# Fitting a minibinder to UPF0235 protein OU5_3847

The binder covers a surface of UPF0235 protein OU5_3847 made mostly of loops, with contributions from strands and a helix. Lysines and arginines lie there alongside alanines, prolines and a valine.

Target sequence: MSYFRWDGDDLILECHLQPAARSDDFCGLHGDRLKIRLTAPPVEGKANAYLMAFLAKAFGVSKSQVSLISGELNRQKRVRICSPKKLPDLPDLLRPPG

Starting minibinder, 64 residues: PDYLADWDPEEIEDAYENNREQAVRFLASETGAGAEALRRWMRRNKRGALFLLFRHLAEEEARQ

Predicted complex (target, then binder):
């Protein structure tokens, strides 16, 4: 099972978050999910905002183009990135053909 | 709240390594204990040390 899929031009990511980190980084895979460390404090809601900002920067989009599909209160989160302008170097992640 | 409820041992070890010195400073300030005694206790109690630090960070955030 892959941590990502394309829905038209939008990218869907299955993420596993680790808060209270020294830096915001992609950290490979945790099971079938993209592991992301975040500097956010371990307080509900804070990690969500840090995640949206981190992904927006990484994929070259505004924060309004990143939305949380599920996992509001969980470390396992599903996220939509509308029409990413760039792709960070992540396992197997490529634009669809065409 | 259990700040570490779904954390596996690898995540605990990684977070401990990344936060060890902050936890030492916090616990020394809180308890008055010497740093070396705290480091010895923390090595045997990594999850407990992280829990106390995470609780402190959450409480600090709530004061904003």
């Amino acid at each position: 099972m892959s941590y990502f899929r394309w829905d038209g031009d939008d990218l869907i990511l299955e993420c596993h978050l680790q808060p209270a980190a020294r830096s915001d980084d992609f950290c490979g895979l945790h099971g079938d999910r993209l592991k992301i460390r975040l500097t956010a404090p371990p307080v509900e809601g804070k990690a969500n905002a840090y995640l949206m900002a981190f992904l927006a920067k990484a994929f070259g989009v505004s924060k309004s183009q990143v939305s949380l599909i599920s996992g509001e209160l969980n470390r396992q989160k599903r996220v939509r990135i509308c029409s990413p302008k760039k792709l960070p170097d992540l396992p197997d992640l490529l634009r669809p053909p065409g | 709240p259990d700040y570490l409820a779904d954390w596996d041992p690898e995540e605990i070890e990684d977070a401990y390594e990344n936060n060890r010195e902050q936890a030492v400073r916090f616990l020394a300030s809180e308890t008055g204990a010497g740093a070396e005694a705290l480091r010895r206790w923390m090595r045997r109690n990594k999850r407990g040390a992280l829990f106390l630090l995470f609780r402190h960070l959450a409480e600090e955030e709530a004061r904003q």

All structures and binding outcomes described here are computed, not measured. Each variant is made from, and compared with, the best design so far, called the template. Swaps always refer to the binder.

## 1. D8A, E11I, D14S and A58I

In helix 1, E11 forms salt bridges with target K35 and R75, and D14 with target R37. Loop residue D8 grazes target H30, and A58 in helix 3 grazes target P42 and V43. After these swaps, the binder is predicted to bind far more loosely. No reliable pose emerges. Lost charge pairing is a plausible cause, though no swap is isolated.

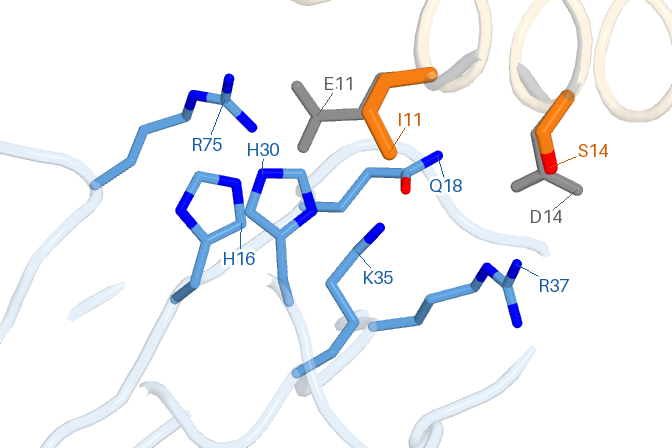
E11I and D14S on the earlier pose near target K35, R37 and R75, with old side chains gray, new ones orange and target residues blue. In every panel, a dashed line is a polar contact in that particular model; the text goes by what most predictions agree on, which may be fewer bonds.

## 2. D6E, D8P, D14N and A58V

Loop residue D6 holds target R75 by a backbone hydrogen bond and a salt bridge. D14 engages target Q18 and R37, while D8 and A58 are peripheral. As a result of these swaps, much predicted affinity is lost. The binder cannot be placed with confidence, perhaps because the loop is reshaped or position 14 loses its charge.

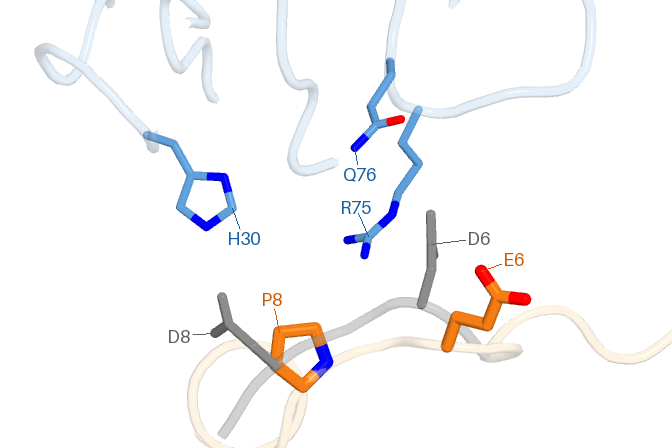
D6E and D8P near target H30, R75 and Q76.

## 3. A28K

A28, in helix 1, has no lasting contact with the target. The short version for A28K: no predicted change. The lysine finds no steady partner either, and the swap is not kept.

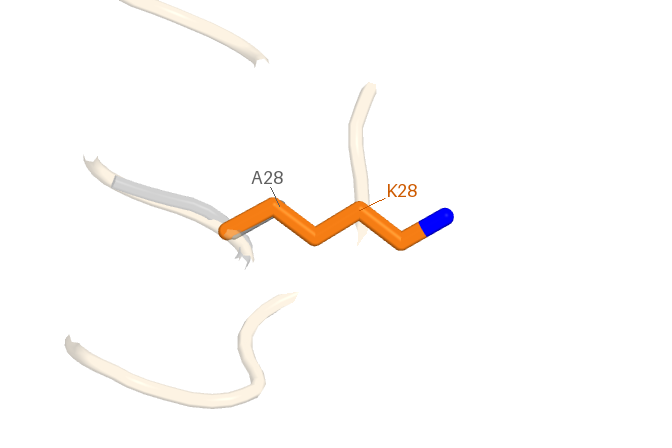
A28K, with no target residue close enough to draw.

## 4. W7Y

Loop residue W7 rests against target Q18, P19 and R75. After W7Y, the binder is predicted to bind more tightly. Tyrosine still lies against R75 and adds a hydrogen bond to the P19 backbone, which may anchor the loop more precisely. Binder D14 also gains contacts with target A21 and R22, although D6 loses its salt bridge. This variant becomes the template.

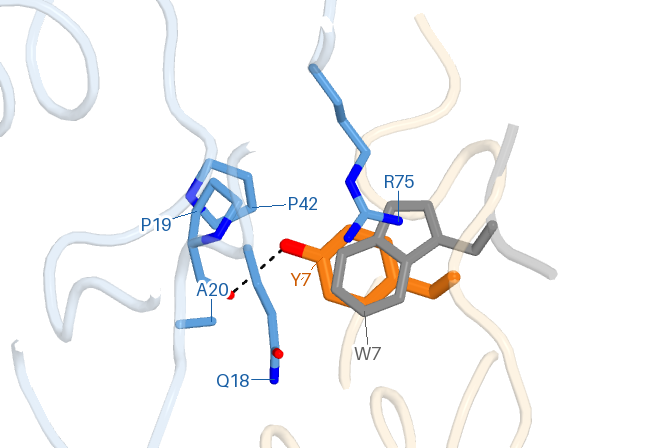
W7Y near target Q18, P19 and R75.

## 5. A5Y

A5, in the same loop, only brushes target R75. As a result of A5Y, predicted affinity is lost. The tyrosine makes no lasting contact. Binder P1 and Y3 gain contacts, while helix 3 loses packing against target P41 and V43, suggesting that the added bulk shifts the binder.

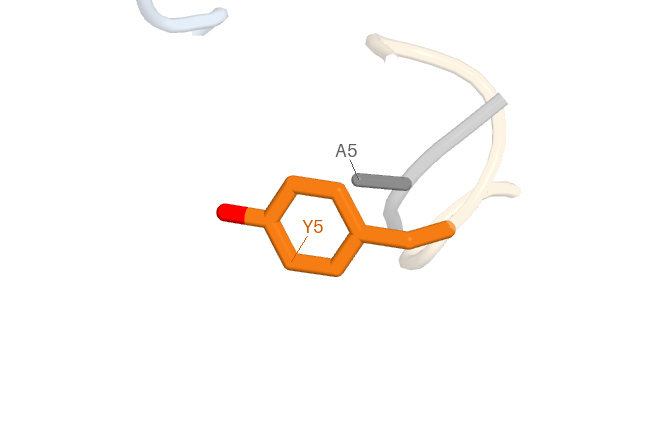
A5Y, with no target residue near enough to show.

## 6. N18T

N18, in helix 1, hydrogen-bonds to the backbone of target A20 and A21 and lies against A21 and R22. The short version for N18T: worse predicted binding. Threonine keeps the packing without those bonds, and binder Y7 and D14 lose their bonds to the target backbone too. The shorter, branched side chain may unsettle this network.

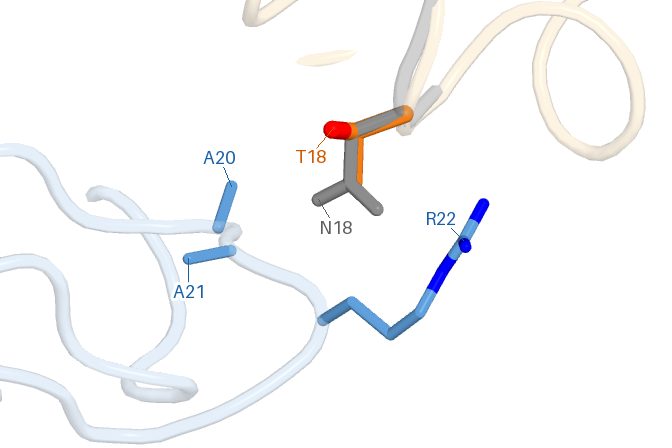
N18T near target A20, A21 and R22, with the old binder laid onto the new pose.

## 7. D14Q

D14 hydrogen-bonds to target Q18 and the R22 backbone, and touches target A21 and R22. After D14Q, the binder is expected to bind far more loosely. Its position is uncertain. Glutamine can form hydrogen bonds but is neutral, so this arginine-flanked site probably needs a negative charge.

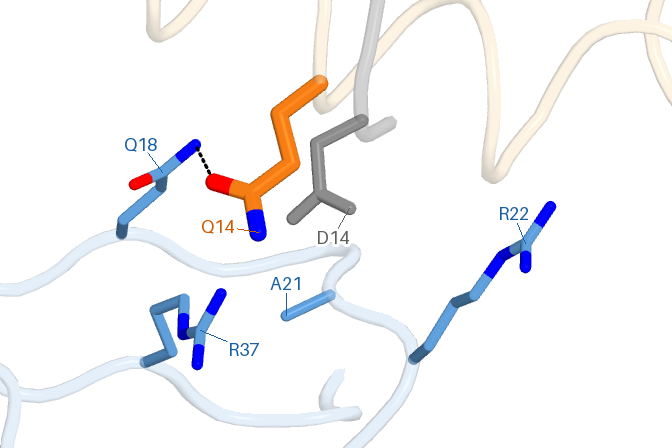
D14Q near target Q18, A21, R22 and R37.

## 8. D14E

The same aspartate contacts target Q18, A21 and R22 but forms no salt bridge in this template. As a result of D14E, predicted affinity is gained. Glutamate keeps those contacts and forms salt bridges with target R22 and R37, although binder N18 and N19 give up bonds to the target backbone. Since glutamine has similar length, the benefit seems to require reach and charge together. This variant becomes the template.

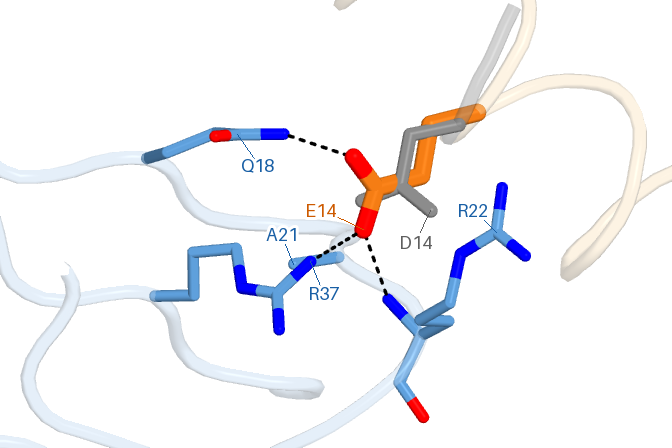
D14E near target Q18, A21, R22 and R37.

## 9. L57D

L57, in helix 3, sits against target P41. The short version for L57D: much worse predicted binding. No dependable pose is found. A carboxylate beside the nonpolar proline ring would probably shed water without gaining a partner.

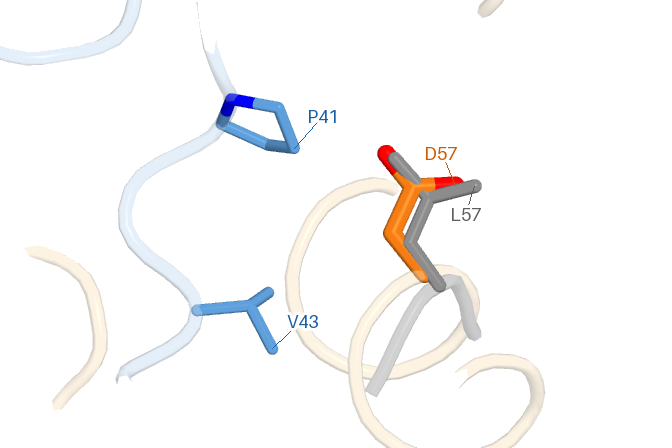
L57D on the earlier pose, near target P41 and V43.

## 10. D6I

D6 makes a backbone hydrogen bond to target R75. After D6I, the binder is predicted to bind far more loosely. The model gives no trustworthy placement. Aspartate may support the loop's shape, or complement the nearby positive charge, in a way that a hydrophobic residue cannot.

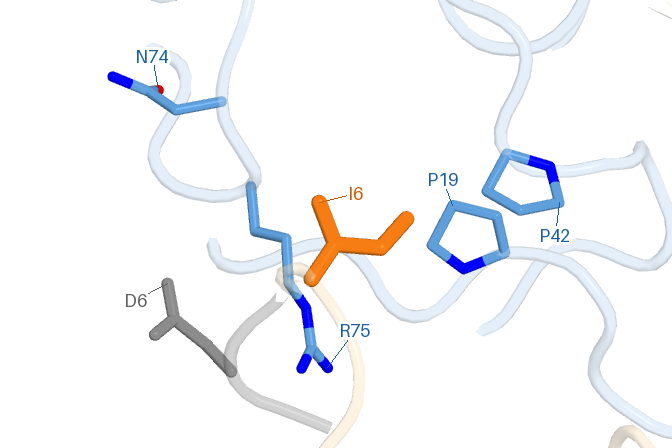
D6I on the earlier pose, near target P19, P42, N74 and R75.

## 11. E14H, E17D, N18S and E61G

E14, E17 and N18 all meet target R22, and E14 also pairs with target R37. In helix 3, E61 leans on target K46. As a result of these swaps, predicted affinity falls steeply. The complex is poorly defined. Removing two acids from a face that meets basic residues may be responsible, but the effects cannot be separated.

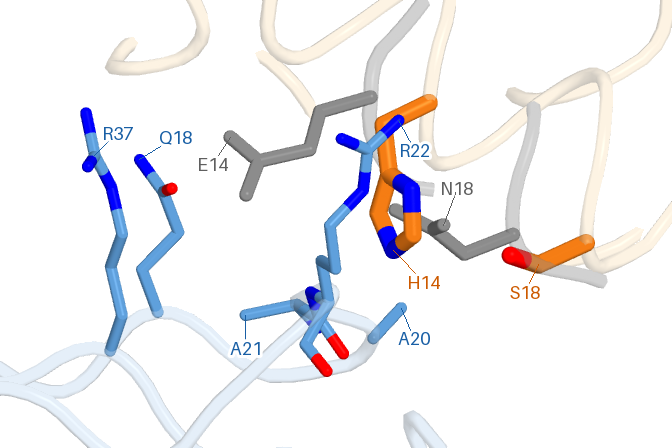
E14H and N18S near target Q18, A21, R22 and R37.

## 12. D6Y

D6 touches the target through its backbone bond to R75. The short version for D6Y: much worse computed binding. Tyrosine spreads over target P19, P42, N74 and R75, but the backbone bond disappears and binder Y7 comes away from R75. As with isoleucine, the loop may be disturbed, and the added packing does not appear to compensate.

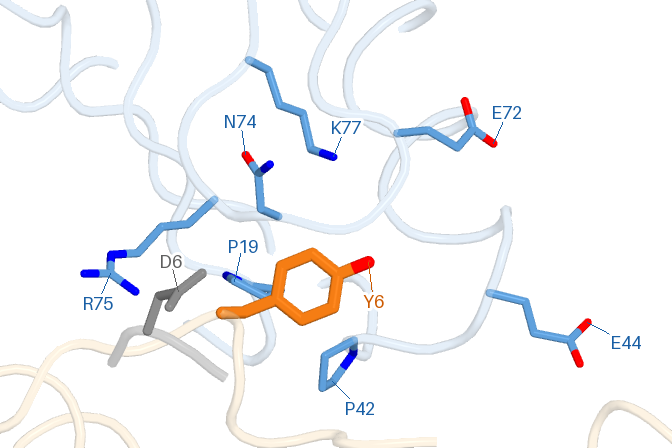
D6Y near target P19, P42, N74 and R75, with the old binder laid onto the new pose.

## 13. E11L

E11 lies against target Q18 and pairs with target K35 and R75. After E11L, the binder is expected to bind far more loosely. No convincing pose remains. Leucine offers similar bulk without charge, which points to the salt bridges as the main contribution here.

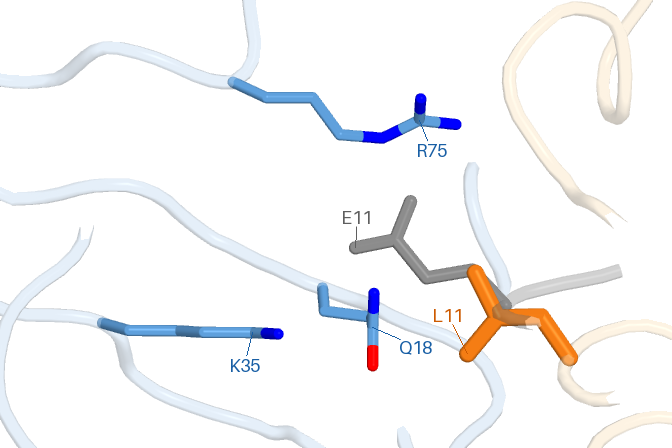
E11L near target Q18, K35 and R75.

## 14. D8T, R20Q, A28K and L57V

L57 touches target P41, while D8, R20 and A28 have no steady target partners. As a result of these swaps, predicted affinity is gained. V57 meets target P41, V43 and K46, binder E61 stops packing against K46, and the other new residues remain off the interface. Compact valine may fit this patch better, though it is not tested alone. All four swaps enter the template.

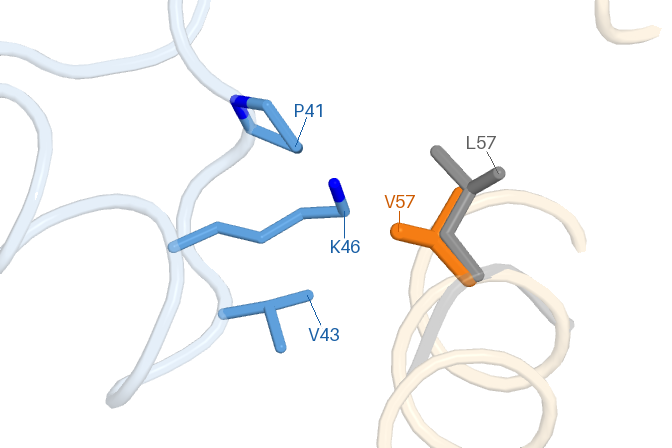
L57V near target P41, V43 and K46.

## 15. E17D

E17, in helix 1, forms a salt bridge with target R22. The short version for E17D: no expected change. The shorter acid hardly reaches R22, suggesting that this bridge contributes little. The template keeps E17.

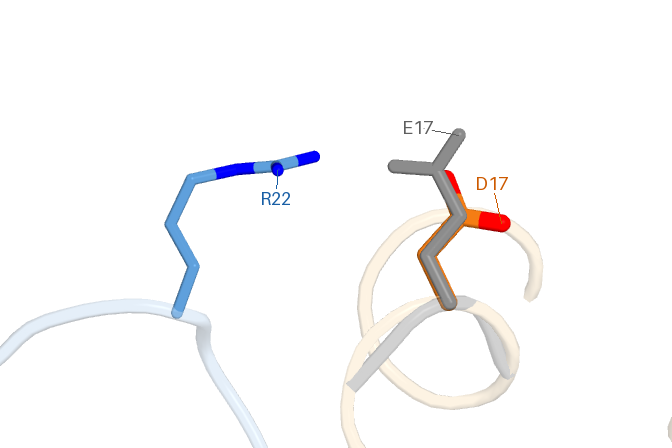
E17D beside target R22.

## 16. L4Y, A15T, N18S and F54N

F54, in helix 3, covers target A20, P41 and P42, and N18 touches target R22. L4 and A15 only skim target P42 and A20, respectively. After these swaps, the binder is predicted to bind far more loosely. It has no reliable placement. Losing the phenyl ring over a nonpolar patch is one possible cause among the four changes.

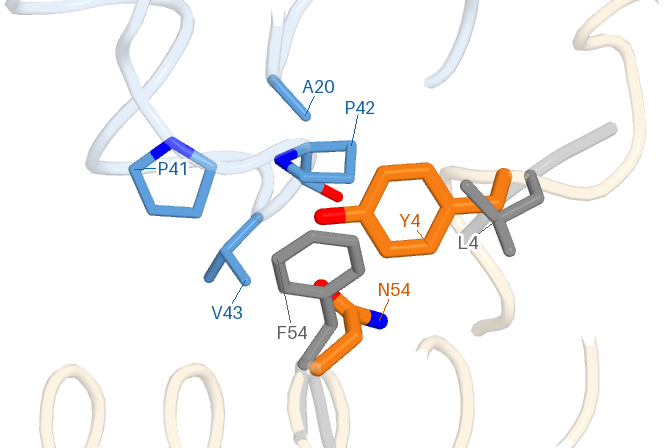
F54N and L4Y on the earlier pose, near target A20, P41, P42 and V43.

## 17. E11R

E11 bridges target K35 and R75. As a result of E11R, much predicted affinity is lost. The pose is unresolved. Arginine probably repels both former partners, and together with E11L this argues for an acid here.

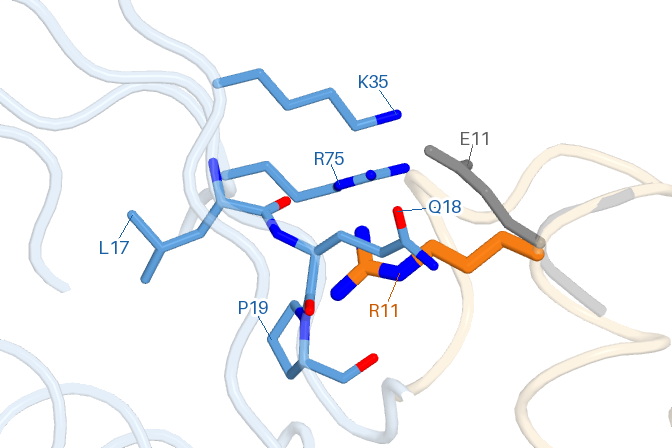
E11R on the earlier pose, near target Q18, K35 and R75.

## 18. E11H, E17H, N18H and E61I

E11 pairs with target K35 and R75, E17 with target R22, and E61 with target K46. N18 also rests on R22. The short version for these swaps: much worse predicted binding. No clear pose forms. The combined loss of negative charge is a reasonable explanation, and the change at position 11 might suffice.

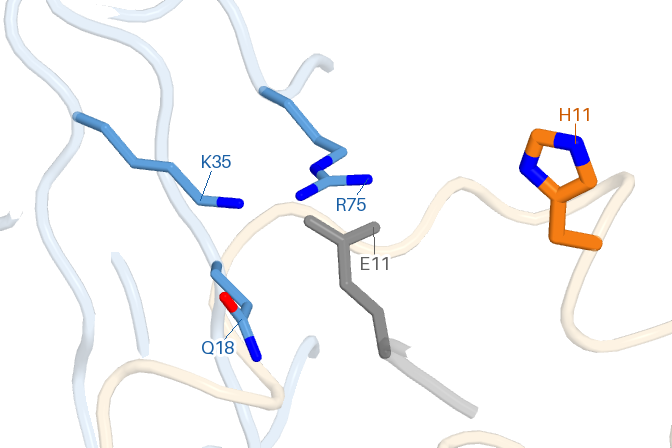
E11H on the earlier pose, near target Q18, K35 and R75.

## 19. A5W, E14Y, F54I and A58L

E14 engages target Q18, A21, R22 and R37. F54 covers target A20, P41 and P42, A58 touches target V43, and A5 brushes target R75. After these swaps, the binder is expected to bind far more loosely. Without a dependable pose, lost charge at position 14 cannot be distinguished from poor fit elsewhere.

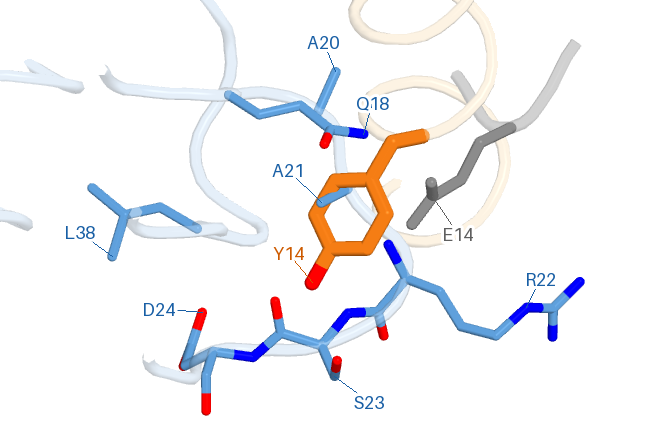
E14Y on the earlier pose, near target Q18, A21 and R22.

## What this target wants from a binder

The best design is variant 14, which carries W7Y, D8T, D14E, R20Q, A28K and L57V. It is predicted to bind far better than the starting design, and its interface is modelled with confidence.

Final sequence: PDYLADYTPEEIEEAYENNQEQAVRFLKSETGAGAEALRRWMRRNKRGALFLLFRHVAEEEARQ

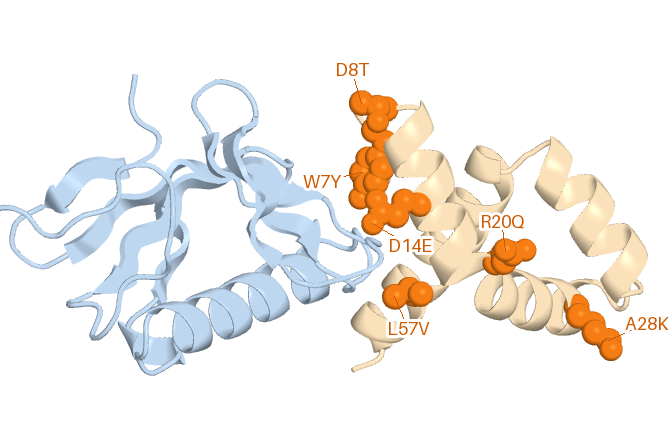
The final complex, with the target pale blue, the binder pale orange and side chains that differ from the start as orange spheres.

The predictions favor acids on helix 1: glutamate at position 11 for target K35 and R75, and glutamate at 14 to reach target R37 while hydrogen-bonding to Q18 and the R22 backbone. Asparagine is preferred to threonine at 18, whereas position 17 accepts either acid.

In the binder's loop, they favor aspartate at 6 and tyrosine at 7, which between them hold target R75 and the P19 backbone. On helix 3, the favored design sets nonpolar F54, V57 and A58 over target A20, P41, P42 and V43, with E61 pairing with target K46.

The predictions argue against removing the negative charge at 11 or 14, placing an acid at 57, and putting bulky hydrophobic or aromatic side chains at 5 or 6.